The target is a DUF4248 domain-containing protein from Bacteroidaceae: MNLNERSCVAEETGEFRLRIYHKSELARMYFPQSRQKTASQNLSRWIQGCPELWEGLRRMGYEKTRKYYLKPEVELIVKCLGEP

The starting binder is a nanobody (VHH): EVQLVESGGGVVQPGGSLRLSCAASGFTVSDYILYWYRQAAGIERELIAAIHKSGSTFYVDSVKGRFTISRDNSENTMYLQMNSLRAEDTGLYYCATVIVTSDGIRLLYWGQGTLVTVSS

The nanobody's CDR3 lies along the target's A10 to G14 strand, while CDR2 meets target W46 and the chain end around L81. CDR1 and nearby framework residues cover target Y30 to Q33. Numbering is sequential along each chain and follows no antibody scheme. All structures and binding effects here are computed predictions, not measurements.

## Trial 1: S56N

Binder S56, in CDR2, hydrogen-bonds to target W46. Is S56N predicted to enhance affinity, reduce it or leave it alone?

To enhance it, and this becomes the current lead. Asparagine keeps the bond and also rests against W46, which may explain the gain.

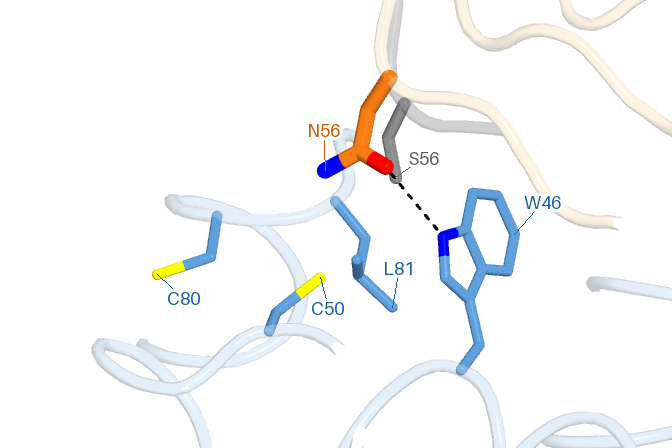
S56N, with the old side chain gray, the new one orange and target W46, C50, C80 and L81 blue. Each close-up shows one of several predicted models, with close polar atoms joined by dashes; the discussion ignores those that don't recur across predictions.

## Trial 2: L108F

Binder L108, in CDR3, touches target P32 and Q33. Would L108F make the binder better?

Probably yes, by a wide margin, so it is carried forward. Phenylalanine keeps both contacts, reaches target V9 and E11, and pairs its backbone with V9. CDR3 gains other backbone bonds too, suggesting that the broad ring seats the loop against the target strand.

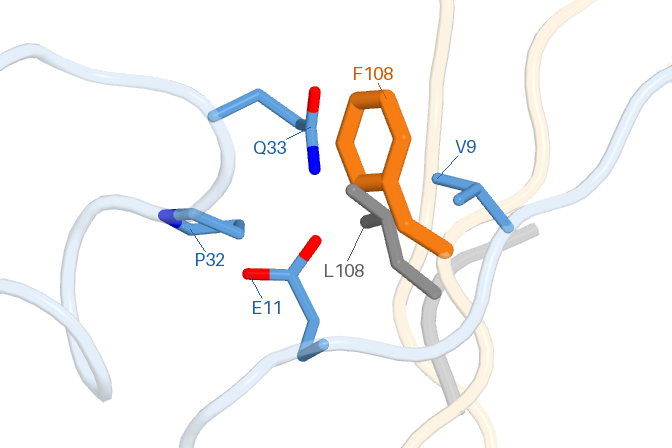
L108F among target V9, E11, P32 and Q33.

## Trial 3: F108M

Binder F108 now spans target V9, E11, P32 and Q33. Does predicted binding get worse or better with F108M?

Much worse, most likely, so F108 stays. Methionine loses both the packing and the backbone bond with V9. A flexible hydrophobic chain seems a poor substitute for a flat, rigid ring.

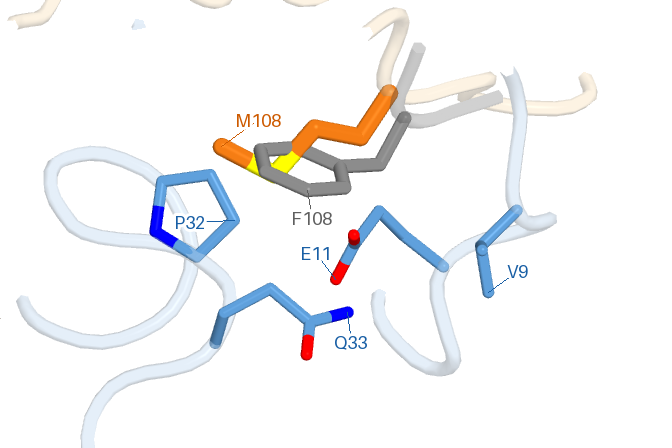
F108M among target V9, E11, P32 and Q33.

## Trial 4: I105R

Binder I105, in CDR3, only grazes target A10. Is I105R deleterious to binding?

Yes, it is predicted to be, and it is dropped. Arginine makes no more of A10, while binder V100 and G104 lose hold of target E15. The cost may lie in unsettling the surrounding loop.

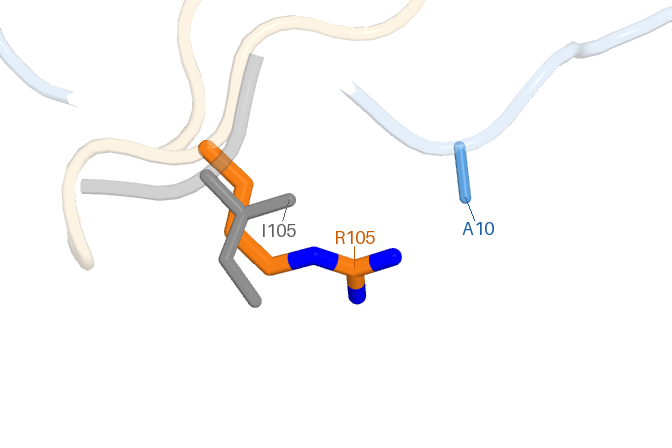
I105R near target A10.

## Trial 5: H52F+N56L+F108L

In CDR2, H52 touches target L81 and G82 and bonds to the E83 backbone, while N56 bonds to target W46 and C80. Binder F108 bridges target V9, E11, P32 and Q33. How should H52F+N56L+F108L be categorised?

As affinity-reducing, by prediction, so the current lead stands. The pose shifts and F52 finds target Y30, F31, W46 and L81, but L56 cannot make side-chain hydrogen bonds and L108 loses V9. Undoing L108F plausibly contributes, though the three effects cannot be separated.

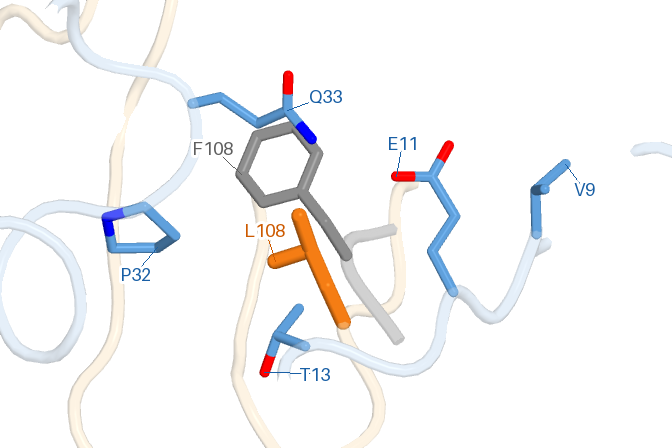
The F108L substitution among target V9, E11, T13, P32 and Q33.

## Trial 6: F58M

Binder F58, in CDR2, lies against target F31, N42 and W46. Would F58M improve the binder?

Probably not; it looks far worse and is discarded. Methionine meets the same residues, so its own contacts do not explain the drop. Hydrogen bonds lost elsewhere, from binder Y37 to target P32 and binder N56 to target W46, may matter.

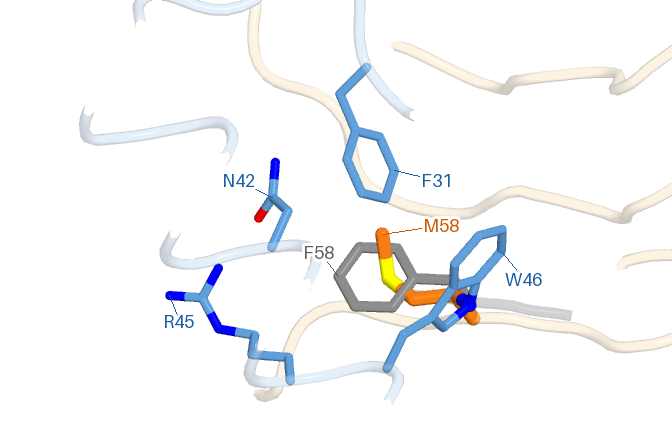
F58M beside target F31, N42, R45 and W46.

## Trial 7: V100D+R106K+L107V

In CDR3, V100 touches target E15, L107 touches target A10, and R106 hydrogen-bonds to target E11, T13 and M29. Is binding expected to get worse or better with V100D+R106K+L107V?

Far worse, and none is kept. D100 has no stable partner, K106 retains T13 but loses M29, and V107 moves to target M1 and L3. CDR3 appears to slip along the strand, perhaps through losing arginine's branched bonding group or placing an acid near E15.

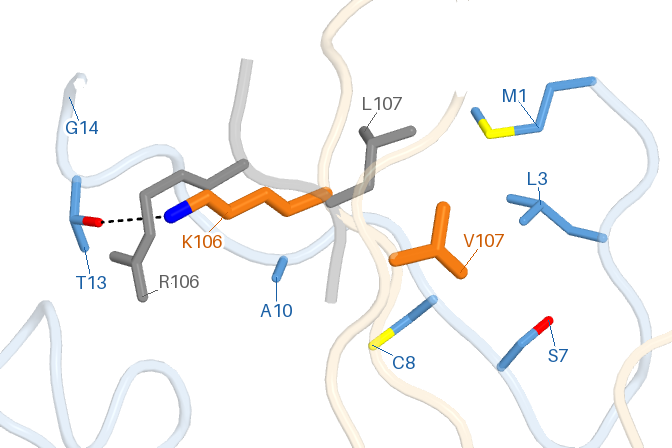
R106K and L107V with target M1, L3, S7, C8, A10, T13 and G14.

## Trial 8: I33K

Binder I33, in CDR1, rests on target P84. Does I33K harm binding?

Yes, the predicted harm is large, so I33 stays. Lysine bonds to the backbone of target E83 and P84, but binder N56 loses target W46 and binder V100 loses target E15. The new polar bonds apparently cannot repay that disruption.

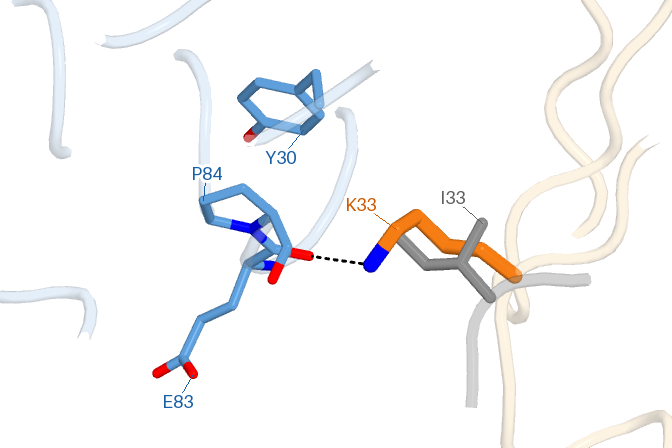
I33K beside target Y30, E83 and P84.

## Trial 9: H52S

Binder H52 contacts target L81, G82 and the E83 backbone. Is H52S affinity-enhancing, affinity-reducing or neutral?

It is computed to be enhancing, and joins the current lead. The pose shifts, with serine against target W46 and L81, and binder I33 trading target P84 for Y30, W46 and L81. A smaller side chain may let this hydrophobic patch come closer.

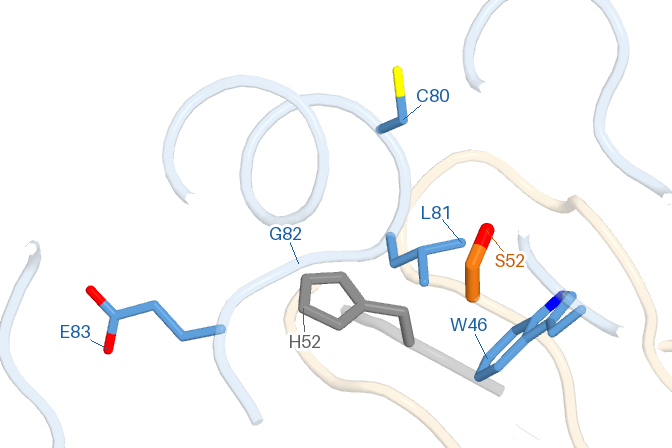
H52S with target W46, C80, L81, G82 and E83.

## Trial 10: T57F

Binder T57, in CDR2, just brushes target W46. Would T57F make the binder better?

Probably not; it looks unchanged and is not adopted. F57 bonds to W46 through its backbone, so the added ring seems to contribute little.

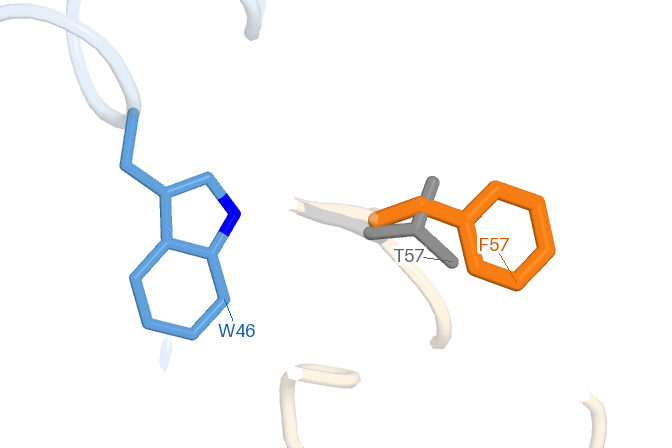
T57F near target W46.

## Trial 11: F58N

Binder F58 now lies against target N42, R45 and W46. Which way does predicted binding move with F58N?

Sharply downward, so F58 stays. Asparagine bonds to the N42 backbone and still touches W46, but loses R45. A polar amide may be poorly suited to this partly aromatic surface.

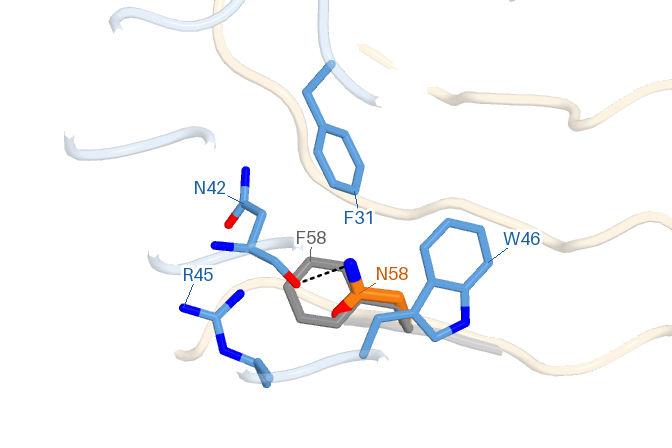
F58N beside target F31, N42, R45 and W46.

## Trial 12: L107R

Binder L107 now touches target E12. Is L107R deleterious to binding?

No, it is predicted to be neutral, and the current lead stands. Arginine reaches target A10 and forms a salt bridge with E12. The attraction may only offset the cost of stripping water from both charges.

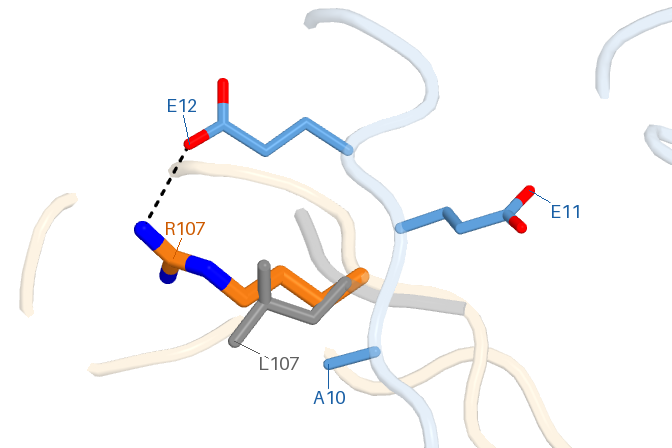
L107R alongside target A10, E11 and E12.

## Trial 13: Y32H

Binder Y32, in CDR1, makes no lasting contact with the target. Which category fits Y32H?

Affinity-neutral, by prediction, and it is left out. Histidine finds no partner either, as expected for a position outside the interface.

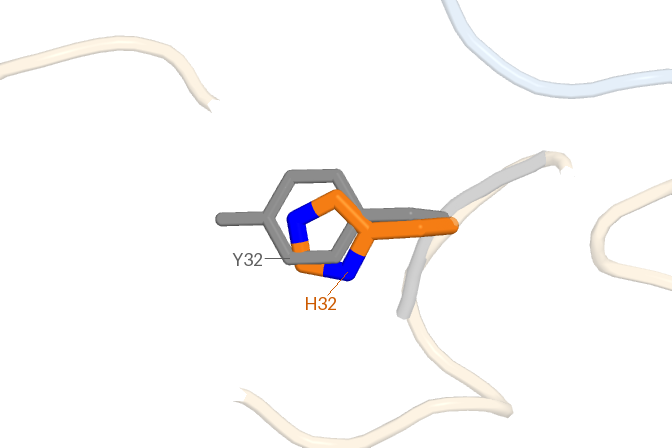
Y32H, with no target residue close enough to draw.

## Trial 14: Y35M

Binder Y35, in CDR1, touches target Y30 and F31 and bonds to the Y30 backbone. Would Y35M help?

Probably not; it looks about the same, so Y35 remains. Methionine keeps only F31, while binder I33 gains target G82 and binder V98 gains target P32, possibly compensating.

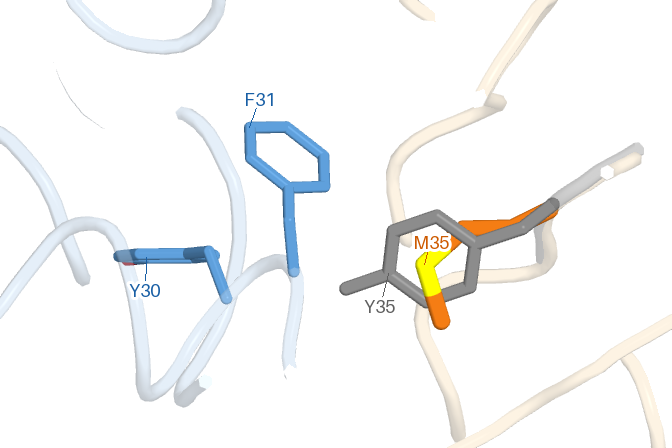
Y35M beside target Y30 and F31.

## Trial 15: S52F+N56I+F58R

In CDR2, S52 touches target W46 and L81, N56 touches target C50, and F58 covers target N42, R45 and W46. Does modelled binding get worse or better with S52F+N56I+F58R?

Much worse, most likely, and all are dropped. F52 keeps serine's partners, I56 scarcely reaches the target, and R58 lies on target W46, G49 and C50. Binder I33 and K53 lose their links to target L81. Added bulk may push CDR2 out of place, but no single substitution can be blamed.

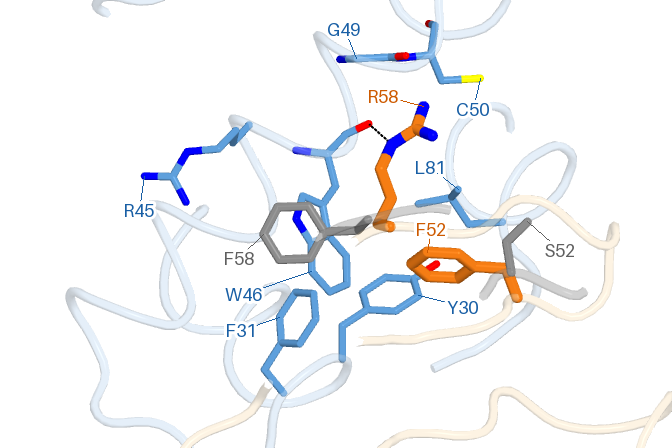
F58R and S52F with target Y30, F31, R45, W46, G49, C50 and L81.

## Trial 16: R106T

Binder R106 pairs its backbone with target T13, lies against E15 and F16, and bonds to the G14 and P84 backbones. Is R106T deleterious?

Yes, severely so in the prediction, and R106 stays. Threonine only skims target E11 and T13. It is probably too short to tie the strand to the target's chain end as arginine does.

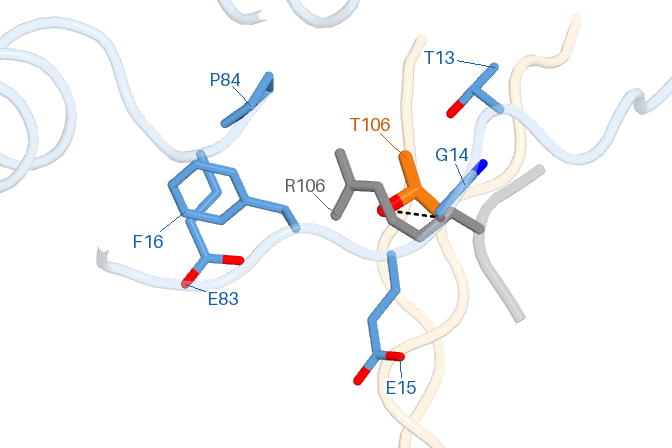
R106T with target T13, G14, E15, F16, E83 and P84.

## Trial 17: Y109W

Binder Y109, in CDR3, rests on target C8 and A10. Does Y109W count as enhancing, reducing or neutral for affinity?

Neutral, as computed, so Y109 is retained. Tryptophan touches the same pair, suggesting that tyrosine already covers the available surface.

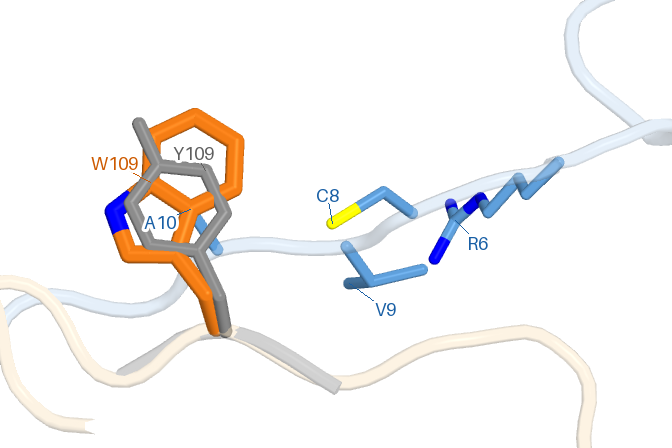
Y109W near target R6, C8, V9 and A10.

## Trial 18: F58A+V100I+L107I

Binder F58 covers target N42, R45 and W46, binder V100 now has no stable partner, and binder L107 touches target E12. Would F58A+V100I+L107I make the binder better?

Probably yes, and all three are kept. A58 sits against target F31, N42 and W46, I100 reaches target F16 and E83, and I107 meets target A10. Binder Y37 regains its bond to target P32, though binder E44 loses its salt bridge with target R35. Alanine may allow a closer fit than methionine or asparagine, or the CDR3 substitutions may outweigh a loss at 58.

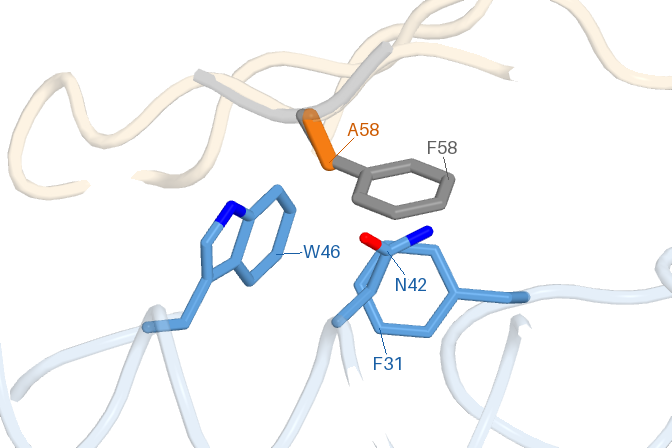
F58A beside target F31, N42 and W46, with the old binder laid onto the new pose.

## The resulting design

The best design carries H52S+N56 in CDR2 together with A58, and I100, I107 and F108 in CDR3. Relative to the start, that is H52S+S56N+F58A+V100I+L107I+L108F, and it is predicted to bind far better: EVQLVESGGGVVQPGGSLRLSCAASGFTVSDYILYWYRQAAGIERELIAAISKSGNTAYVDSVKGRFTISRDNSENTMYLQMNSLRAEDTGLYYCATVIITSDGIRIFYWGQGTLVTVSS

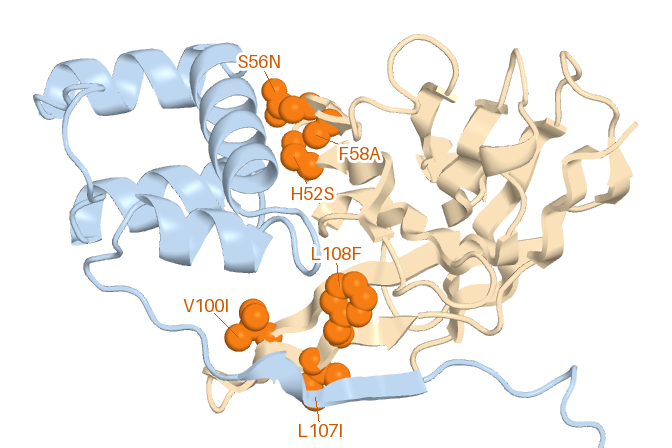
The final complex, with the target pale blue, the binder pale orange and side chains that differ from the start as orange spheres.

What does this target want from a binder? The predictions favor a CDR3 that pairs backbone to backbone with the target from V9 to F16. Arginine at binder position 106 ties that stretch to target M29 and P84, and phenylalanine at 108 bridges it to target P32 better than leucine or methionine does.

Around target W46 and L81, they favor hydrophobic isoleucine at binder position 33, small serine at 52 and asparagine at 56. Position 58 does well with phenylalanine, or with alanine when isoleucines at 100 and 107 accompany it. The single substitutions tried at 32, 35, 57, 107 and 109 make little difference.

The predictions argue against shortening binder R106, removing the F108 ring, placing a positive charge at 33 or 105, using methionine or asparagine at 58, and enlarging several CDR2 residues together. An added hydrogen bond or salt bridge is not enough on its own to improve predicted binding.